Mutating a minibinder against a cyanobacterial GCN5-related N-acetyltransferase

The starting design is a 70-residue minibinder against a GCN5-related N-acetyltransferase from Cyanophyceae, possibly one domain of that protein.

Target: MIKVNFKPATLSDRPLLVQLVQEYYEFDGHCFEPDIIHSLLTEILQQPACGSLWLIQLETLPIGYVFLSLSGYSLEYRGRDAFVDELYLRSDYRGQGIGRHTIEFLKQICAILGIKALHLEVERHNVHAQTFYRRVGFVDGDRYLMTQRIESGQ

Starting design: MSEEERRRREAEAREFARRMSEHSERERRENPGDPNALRFTVEVTPAPDAEPSPENPFKGFIFTFTPLDD

The predicted pose of the binder on its target:
């Protein structure tokens, strides 16, 4: 089995992170806007209260990233909750247990920070990802996530 | 940051790594034959270009997962 490092991302990692996000968005069909992603990554990396961004590496070779977004409080879960906003592994490294190690790493971060619930969203058609997340301990919600985009005033 | 605070954060990161190692052992024991229930140890080294943060005590450390063969 491969030895895996979780390295906290820094501002110097931004060009790499932009590349990894682009790879993920191109395969997953998300719209990719590099200037916006670069600005958001800068904000995230400078504000640790927003969450933590980690490079996933084989020694020093980057193979993916994960963003643990720290939400506010949840009265339902009686404390803070968090979101796996994005978890990406380059295709050659999938199916080797690295995704499970990543989820365990995040769960332990949550436990130590006192976070009571860890959430994610997965597309309805993405049965492979759904199967993986259920296997590592996520359960389906009994509610719809409903979204209204808030347009900036101009 | 004081030397005592730095030692405290290092100790917290090492305790976190120990707990993850123990959790992986439990997961393997409880899920024999699951290829994703891997047993590993977790080691901590300082991250050379990251500063630890009071809000995120793990930001200053690299966590290395080393698998153990069954």
């Amino acid at each position: 089995m491969i030895k895996v490092n979780f390295k906290p991302a820094t501002l110097s990692d931004r060009p790499l992170l932009v590349q990894l996000v682009q790879e993920y968005y191109e395969f997953d069909g998300h719209c990719f806007e590099p200037d916006i992603i670069h600005s958001l990554l800068t904000e995230i990396l400078q504000q640790p209260a927003c969450g933590s961004l980690w490079l996933i590496q084989l020694e020093t070779l980057p193979i993916g990233y994960v963003f643990l977004s720290l939400s506010g409080y949840s009265l339902e879960y009686r404390g803070r909750d968090a979101f796996v906003d994005e978890l990406y592994l380059r295709s050659d490294y999938r199916g080797q247990g690295i995704g499970r190690h990543t989820i365990e790493f995040l769960k332990q971060i949550c436990a130590i920070l006192g976070i009571k619930a860890l959430h994610l969203e997965v597309e309805r058609h993405n049965v492979h990802a759904q199967t993986f997340y259920r296997r590592v301990g996520f359960v389906d919600g009994d509610r719809y996530l409903m979204t209204q985009r808030i347009e900036s005033g101009q | 940051m004081s030397e005592e605070e730095r030692r405290r954060r290092e100790a917290e990161a090492r305790e976190f790594a120990r707990r993850m190692s123990e959790h992986s052992e439990r997961e393997r024991r409880e899920n024999p034959g699951d290829p994703n229930a891997l047993r590993f140890t977790v080691e901590v080294t300082p991250a050379p270009d990251a500063e630890p943060s009071p809000e995120n005590p793990f930001k200053g450390f690299i966590f290395t997962f080393t698998p153990l063969d069954d």

The binder's second strand pairs with a target strand, Phe63 and Phe65 making backbone hydrogen bonds to target Phe6 and Val4. Its first helix lies against the target helix bearing Phe105, Gln108 and Ile112, while its loops reach target Arg100, Pro8 and Trp54. All structures and binding effects here are predicted, and none is measured. Each mutant is made from the parent, the best design so far, and compared with it.

Mutant 1. Lys59→Ile replaces a loop lysine that touches target Pro8 and hydrogen-bonds to the backbone of target Leu45. It is predicted to be neutral and is not kept. Isoleucine rests against target Pro8, Pro48 and Ser52, so added packing may offset the lost bond.

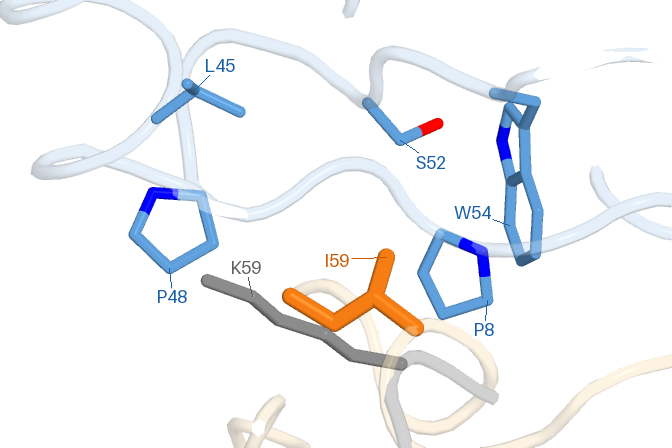
Lys59→Ile, with the old side chain gray, the new one orange, and target Pro8, Leu45, Pro48, Ser52 and Trp54 blue. Throughout, dashed lines are the polar contacts of just the one model drawn; a bond that most other predictions lack is treated as absent in the text.

Mutant 2. Phe16→Tyr adds a hydroxyl to a first-helix ring lying against target Phe105, Gln108, Ile109 and Ile112. The mutant ranks far better and becomes the parent. Tyrosine touches only target Ile112, while binder Phe58 gains target Ile109 and Leu113. The more polar ring may favor a placement that seats Phe58 better.

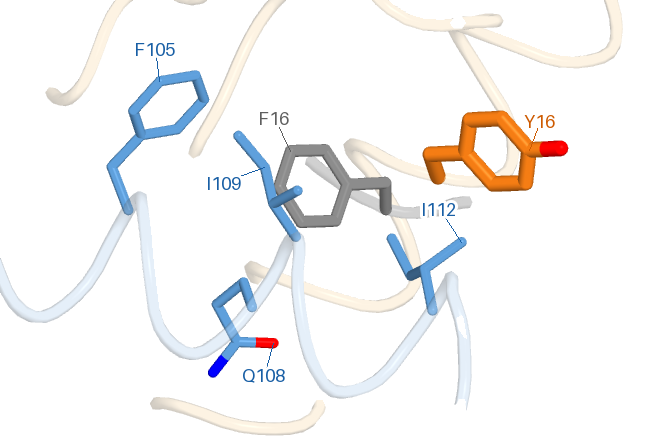
Phe16→Tyr beside target Phe105, Gln108, Ile109 and Ile112.

Mutant 3. Ser24→Ala alters a first-helix residue with no lasting target contact. It is predicted to be beneficial and is carried forward. Alanine makes no contact either, though binder Phe40 gains target His101 and several loop contacts lapse. Alanine's greater helix propensity is a plausible cause.

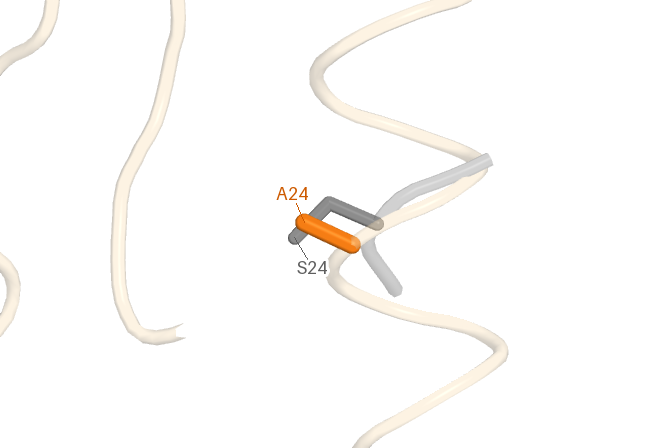
Ser24→Ala, with no target residue near enough to show.

Mutant 4. Phe40→Tyr changes a first-strand ring that rests on target His101 and Glu104. This ranks better and is kept. Tyrosine preserves both contacts and hydrogen-bonds to target Glu104, which probably explains the gain, since a carboxylate is a good acceptor for its hydroxyl.

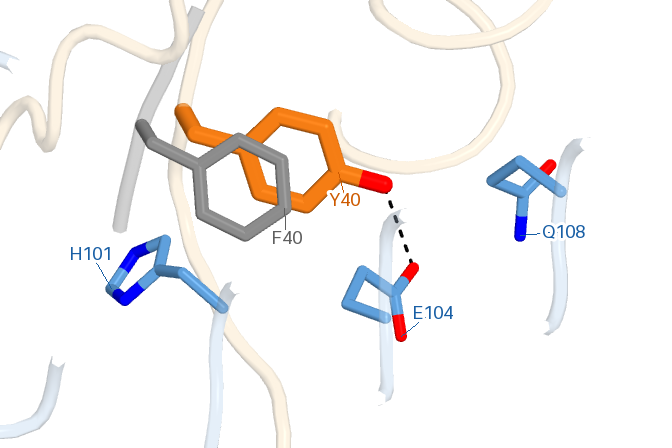
Phe40→Tyr with target His101, Glu104 and Gln108.

Mutant 5. Tyr16→Phe removes the hydroxyl from the ring touching target Ile112. The prediction is strongly deleterious, so Tyr16 stays. Phenylalanine regains its broad contact with the target helix, but binder His23 loses target Gln108 and binder Tyr40 loses its bond to target Glu104. That ring placement apparently comes at its neighbors' expense.

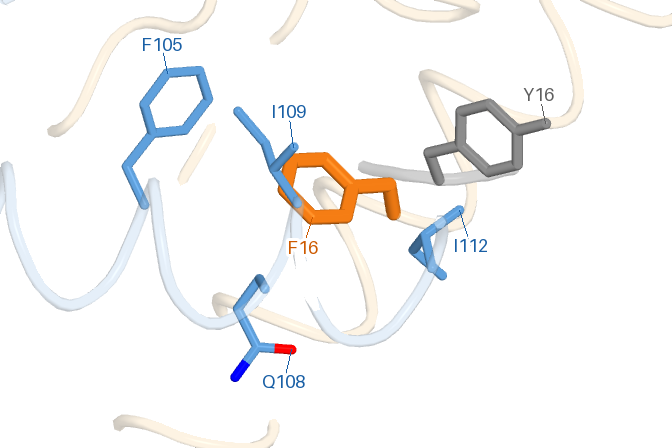
Tyr16→Phe beside target Phe105, Gln108, Ile109 and Ile112.

Mutant 6. Glu27→Arg, Ala47→Asp and Asn56→Asp come together. Helical Glu27 has no stable contact; in the loop, Ala47 touches target Pro8 and Asn56 grazes target Pro48, Gly51 and Ser52. The combination ranks better and becomes the parent. Arg27 forms a salt bridge with target Glu104, although near the positive target Lys107. Asp47 meets target Lys7, Asp56 rests on target Pro48, and binder Tyr40 and the Met20 backbone gain hydrogen bonds to target Gln108. Better charge matching may contribute, but no single mutation can be credited.

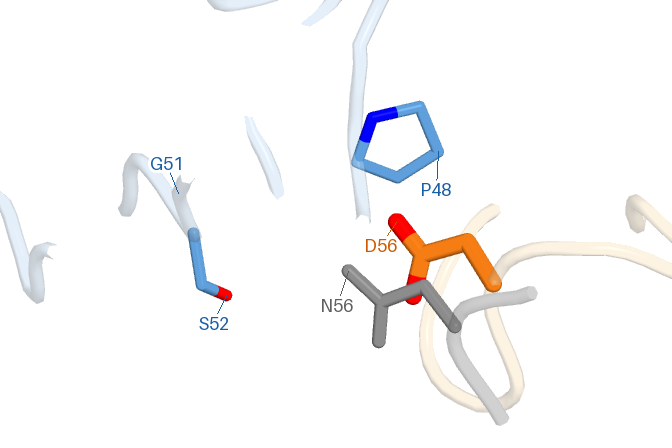
Asn56→Asp with target Pro48, Gly51 and Ser52.

Mutant 7. Thr66→Gln lengthens a second-strand side chain lying against target Lys3. The ranking hardly moves, and the parent stands. Glutamine keeps the same contact, suggesting that either polar residue serves.

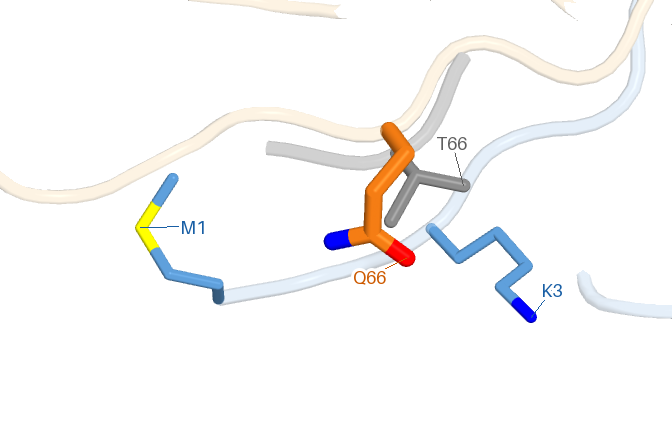
Thr66→Gln near target Met1 and Lys3.

Mutant 8. Arg19→Met removes a charge from a first-helix residue that only brushes target Ile112. The predicted effect is neutral, and Arg19 remains. Methionine finds no consistent partner, so the position seems peripheral.

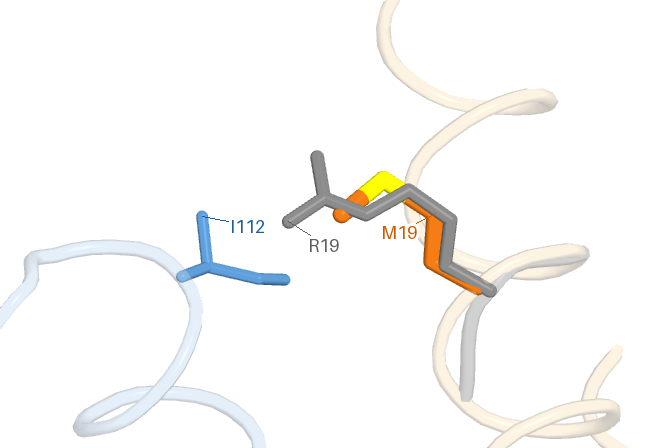
Arg19→Met near target Ile112.

Mutant 9. Phe58→Leu, Phe65→Tyr and Pro67→Arg alter a loop and the second strand. Phe58 covers target Trp54, Ile109, Ile112 and Leu113; Phe65 touches target Phe6 and Phe105; Pro67 meets target Met1, Ile2 and Lys3. The mutant ranks far worse and is dropped. Leu58 loses target Ile112 and Leu113, Tyr65 keeps the old contacts, and Arg67 pairs its backbone with target Ile2 and touches target His101. Reduced hydrophobic coverage could be responsible, but the mutations are not separated.

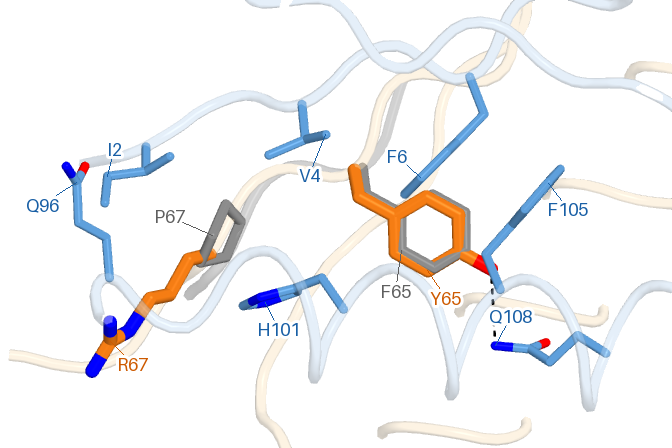
Phe65→Tyr and Pro67→Arg among target residues including Ile2, Val4, Phe6, His101 and Phe105.

Mutant 10. Tyr40→Lys replaces the residue that hydrogen-bonds to target Glu104 and Gln108. It is predicted to be strongly deleterious and is discarded. Despite the nearby glutamate, lysine holds no contact. A flexible charged chain apparently cannot substitute for a ring that packs and positions a donor.

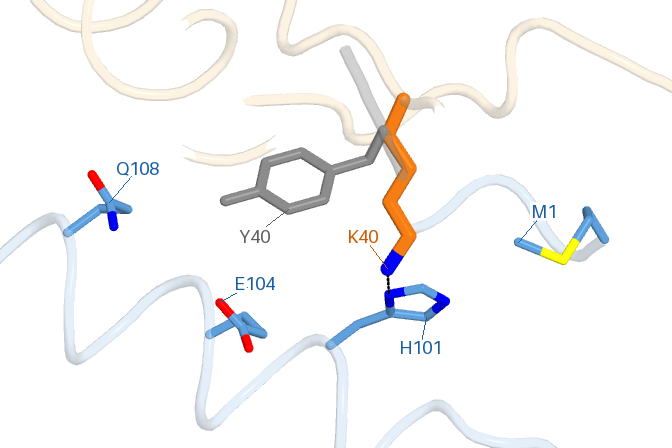
Tyr40→Lys with target Met1, His101, Glu104 and Gln108.

Mutant 11. Arg27→Gln changes the helical residue salt-bridged to target Glu104. The mutant ranks level with the parent, which is retained. Glutamine has no regular partner, and binder Met20 and Tyr40 lose their bonds to target Gln108. The bridge may be worth little because target Lys107 also repels arginine.

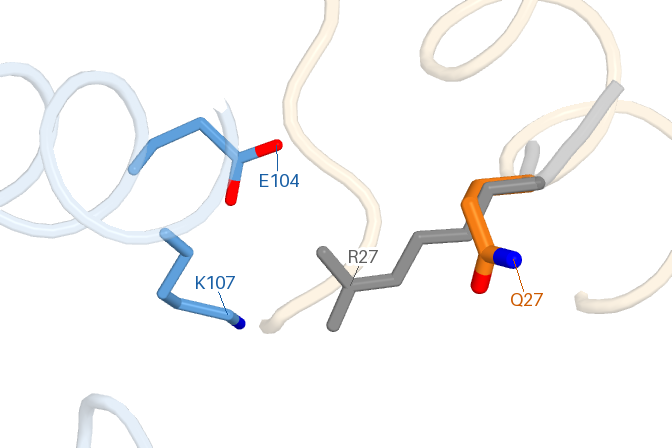
Arg27→Gln with target Glu104 and Lys107.

Mutant 12. Phe65→Gln puts an amide where a strand ring meets target Phe6 and Phe105. The prediction is neutral, and Phe65 stays. Glutamine loses target Phe105 but keeps target Phe6 and the backbone pairing with target Val4. New hydrogen bonds to the side chain and backbone of target His101 may compensate.

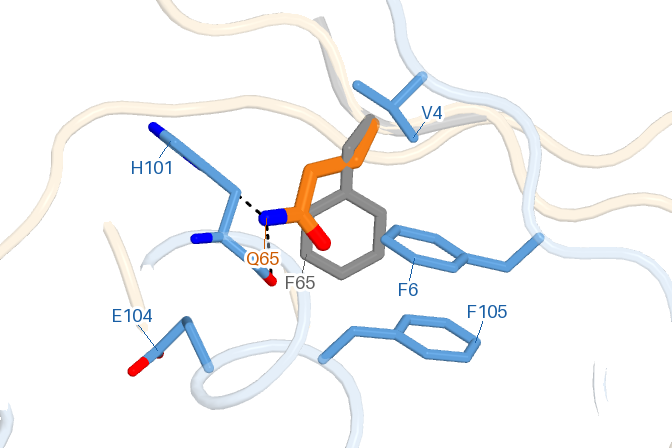
Phe65→Gln among target Val4, Phe6, His101, Glu104 and Phe105.

Mutant 13. Tyr40→His places a smaller ring at the site bonded to target Glu104 and Gln108. It ranks worse and is not kept. Histidine only skims target His101 and Glu104, probably being too short to reproduce tyrosine's hydrogen bonds.

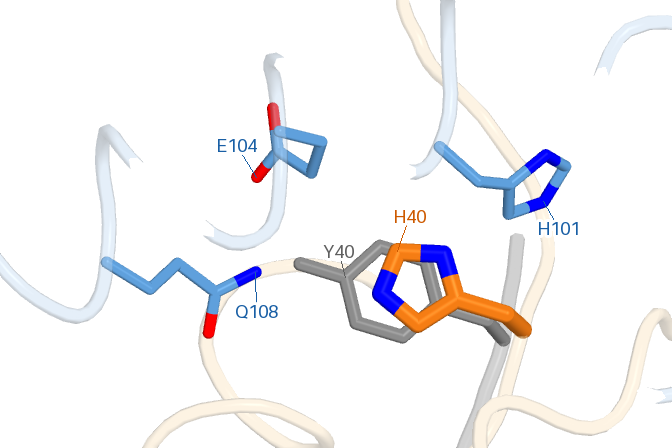
Tyr40→His with target His101, Glu104 and Gln108.

Mutant 14. His23→Asn replaces a first-helix ring leaning on target Gln108. Predicted to be neutral, it leaves the parent unchanged. Asparagine hydrogen-bonds to the same glutamine, seemingly an even exchange for the packing.

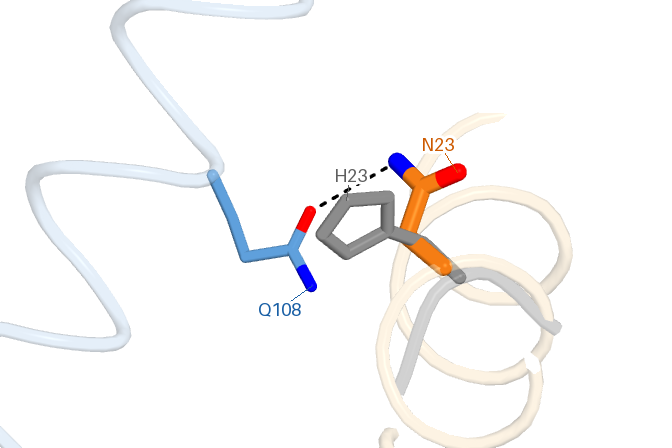
His23→Asn beside target Gln108.

Mutant 15. Asn36→Pro changes a loop residue that hydrogen-bonds to target Arg100 and the backbone of target Arg135, and touches target Val136. The mutation is predicted to be deleterious and is dropped. Proline makes just a backbone hydrogen bond to target Arg100. It has no donor and restricts the loop, either of which could explain the loss.

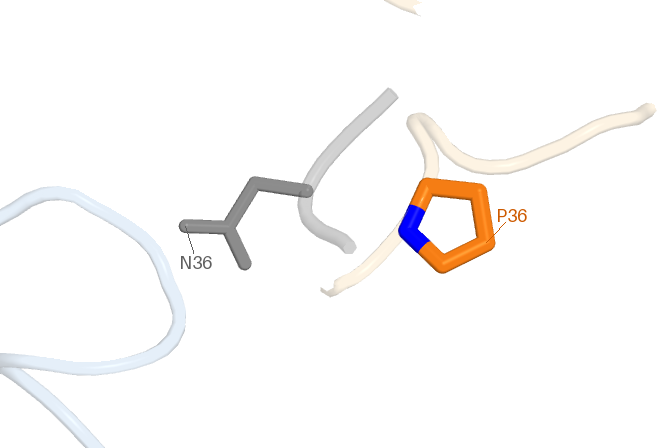
Asn36→Pro, with the old binder overlaid on the new pose and no target residue near enough to show.

Mutant 16. Phe58→Trp, Thr66→Glu and Pro67→His change the ring on the hydrophobic patch around target Trp54 and two strand residues along the target's N-terminus. Together they rank about the same as the parent and are not adopted. Trp58 covers the whole patch plus target Pro8, and Glu66 stays on target Lys3. His67 hydrogen-bonds to target His101 and the backbone of target Ile2. The patch appears to accommodate a larger aromatic, though opposing effects could cancel.

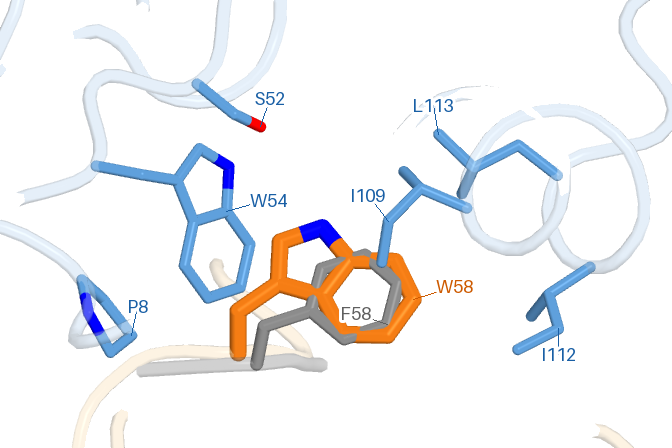
Phe58→Trp among target Pro8, Ser52, Trp54, Ile109, Ile112 and Leu113.

Mutant 17. Tyr16→Phe, Arg27→Gln and Asp47→Gln replace residues contacting target Ile112, Glu104 and Lys7, respectively. The set is predicted to be neutral, and the parent stands. Gln27 loses the bridge, Gln47 touches target Lys7 and bonds to the backbone of target Pro8, and binder Asp49 gains a salt bridge to target Lys7. Unlike in mutant 5, Phe16 touches only target Ile112, and binder Tyr40 keeps its bond to target Glu104. Ring placement may thus matter more than the hydroxyl itself, or the loop contacts may compensate.

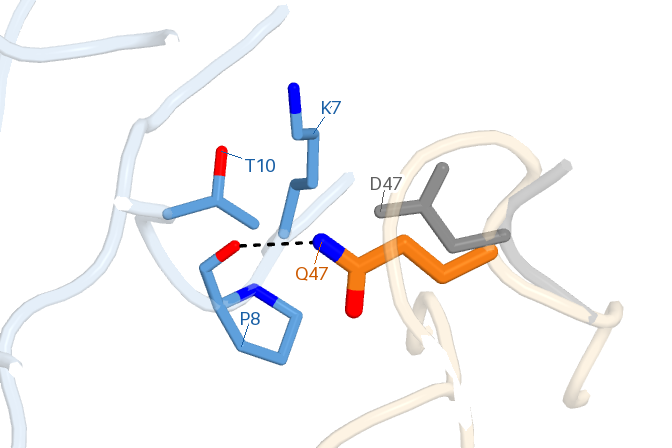
Asp47→Gln with target Lys7, Pro8 and Thr10.

Mutant 18. Leu38→Arg adds charge to a loop position against target Arg100, His101 and Glu104. The ranking is essentially unchanged, and Leu38 stays. Arginine touches only the like-charged target Arg100. New packing by binder Met20 and Phe65 on the target helix may balance any repulsion.

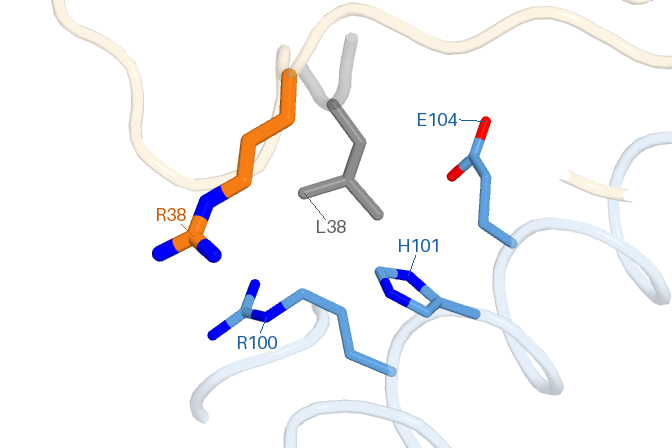
Leu38→Arg with target Arg100, His101 and Glu104.

The best design is mutant 6, which carries Phe16→Tyr, Ser24→Ala, Glu27→Arg, Phe40→Tyr, Ala47→Asp and Asn56→Asp. It ranks far better than the start, and its interface is predicted with confidence.

Final design: MSEEERRRREAEAREYARRMSEHAERRRRENPGDPNALRYTVEVTPDPDAEPSPEDPFKGFIFTFTPLDD

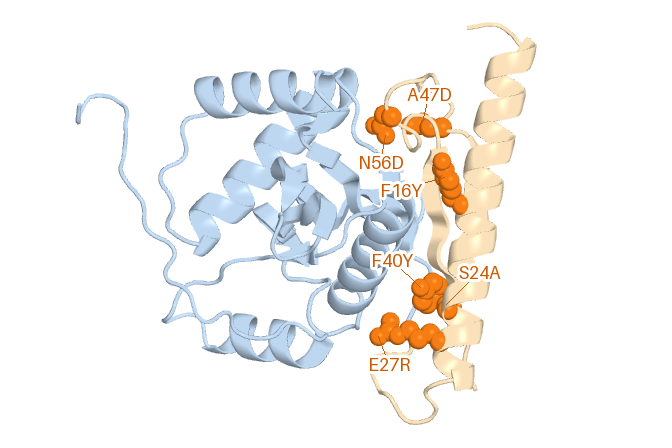
The final complex, with the target pale blue, the binder pale orange and side chains that differ from the start as orange spheres.

The predictions favor a binder that pairs a strand with target Val4 and Phe6 and engages the neighboring helix. On the binder, they prefer tyrosine at 40 to reach target Glu104, and tyrosine at 16, its ring resting only on target Ile112. They also favor a helix former at 24, a hydrogen-bonding asparagine at 36 and, less certainly, a large aromatic at 58 over target Trp54, Ile109, Ile112 and Leu113. Binder Arg27, Asp47 and Asp56 help as a group, although the salt bridge is dispensable, while positions 19, 23, 38, 59, 65 and 66 tolerate the single mutations tried. The predictions argue against lysine or histidine at 40, proline at 36, and extra packing at 16 that costs neighboring hydrogen bonds.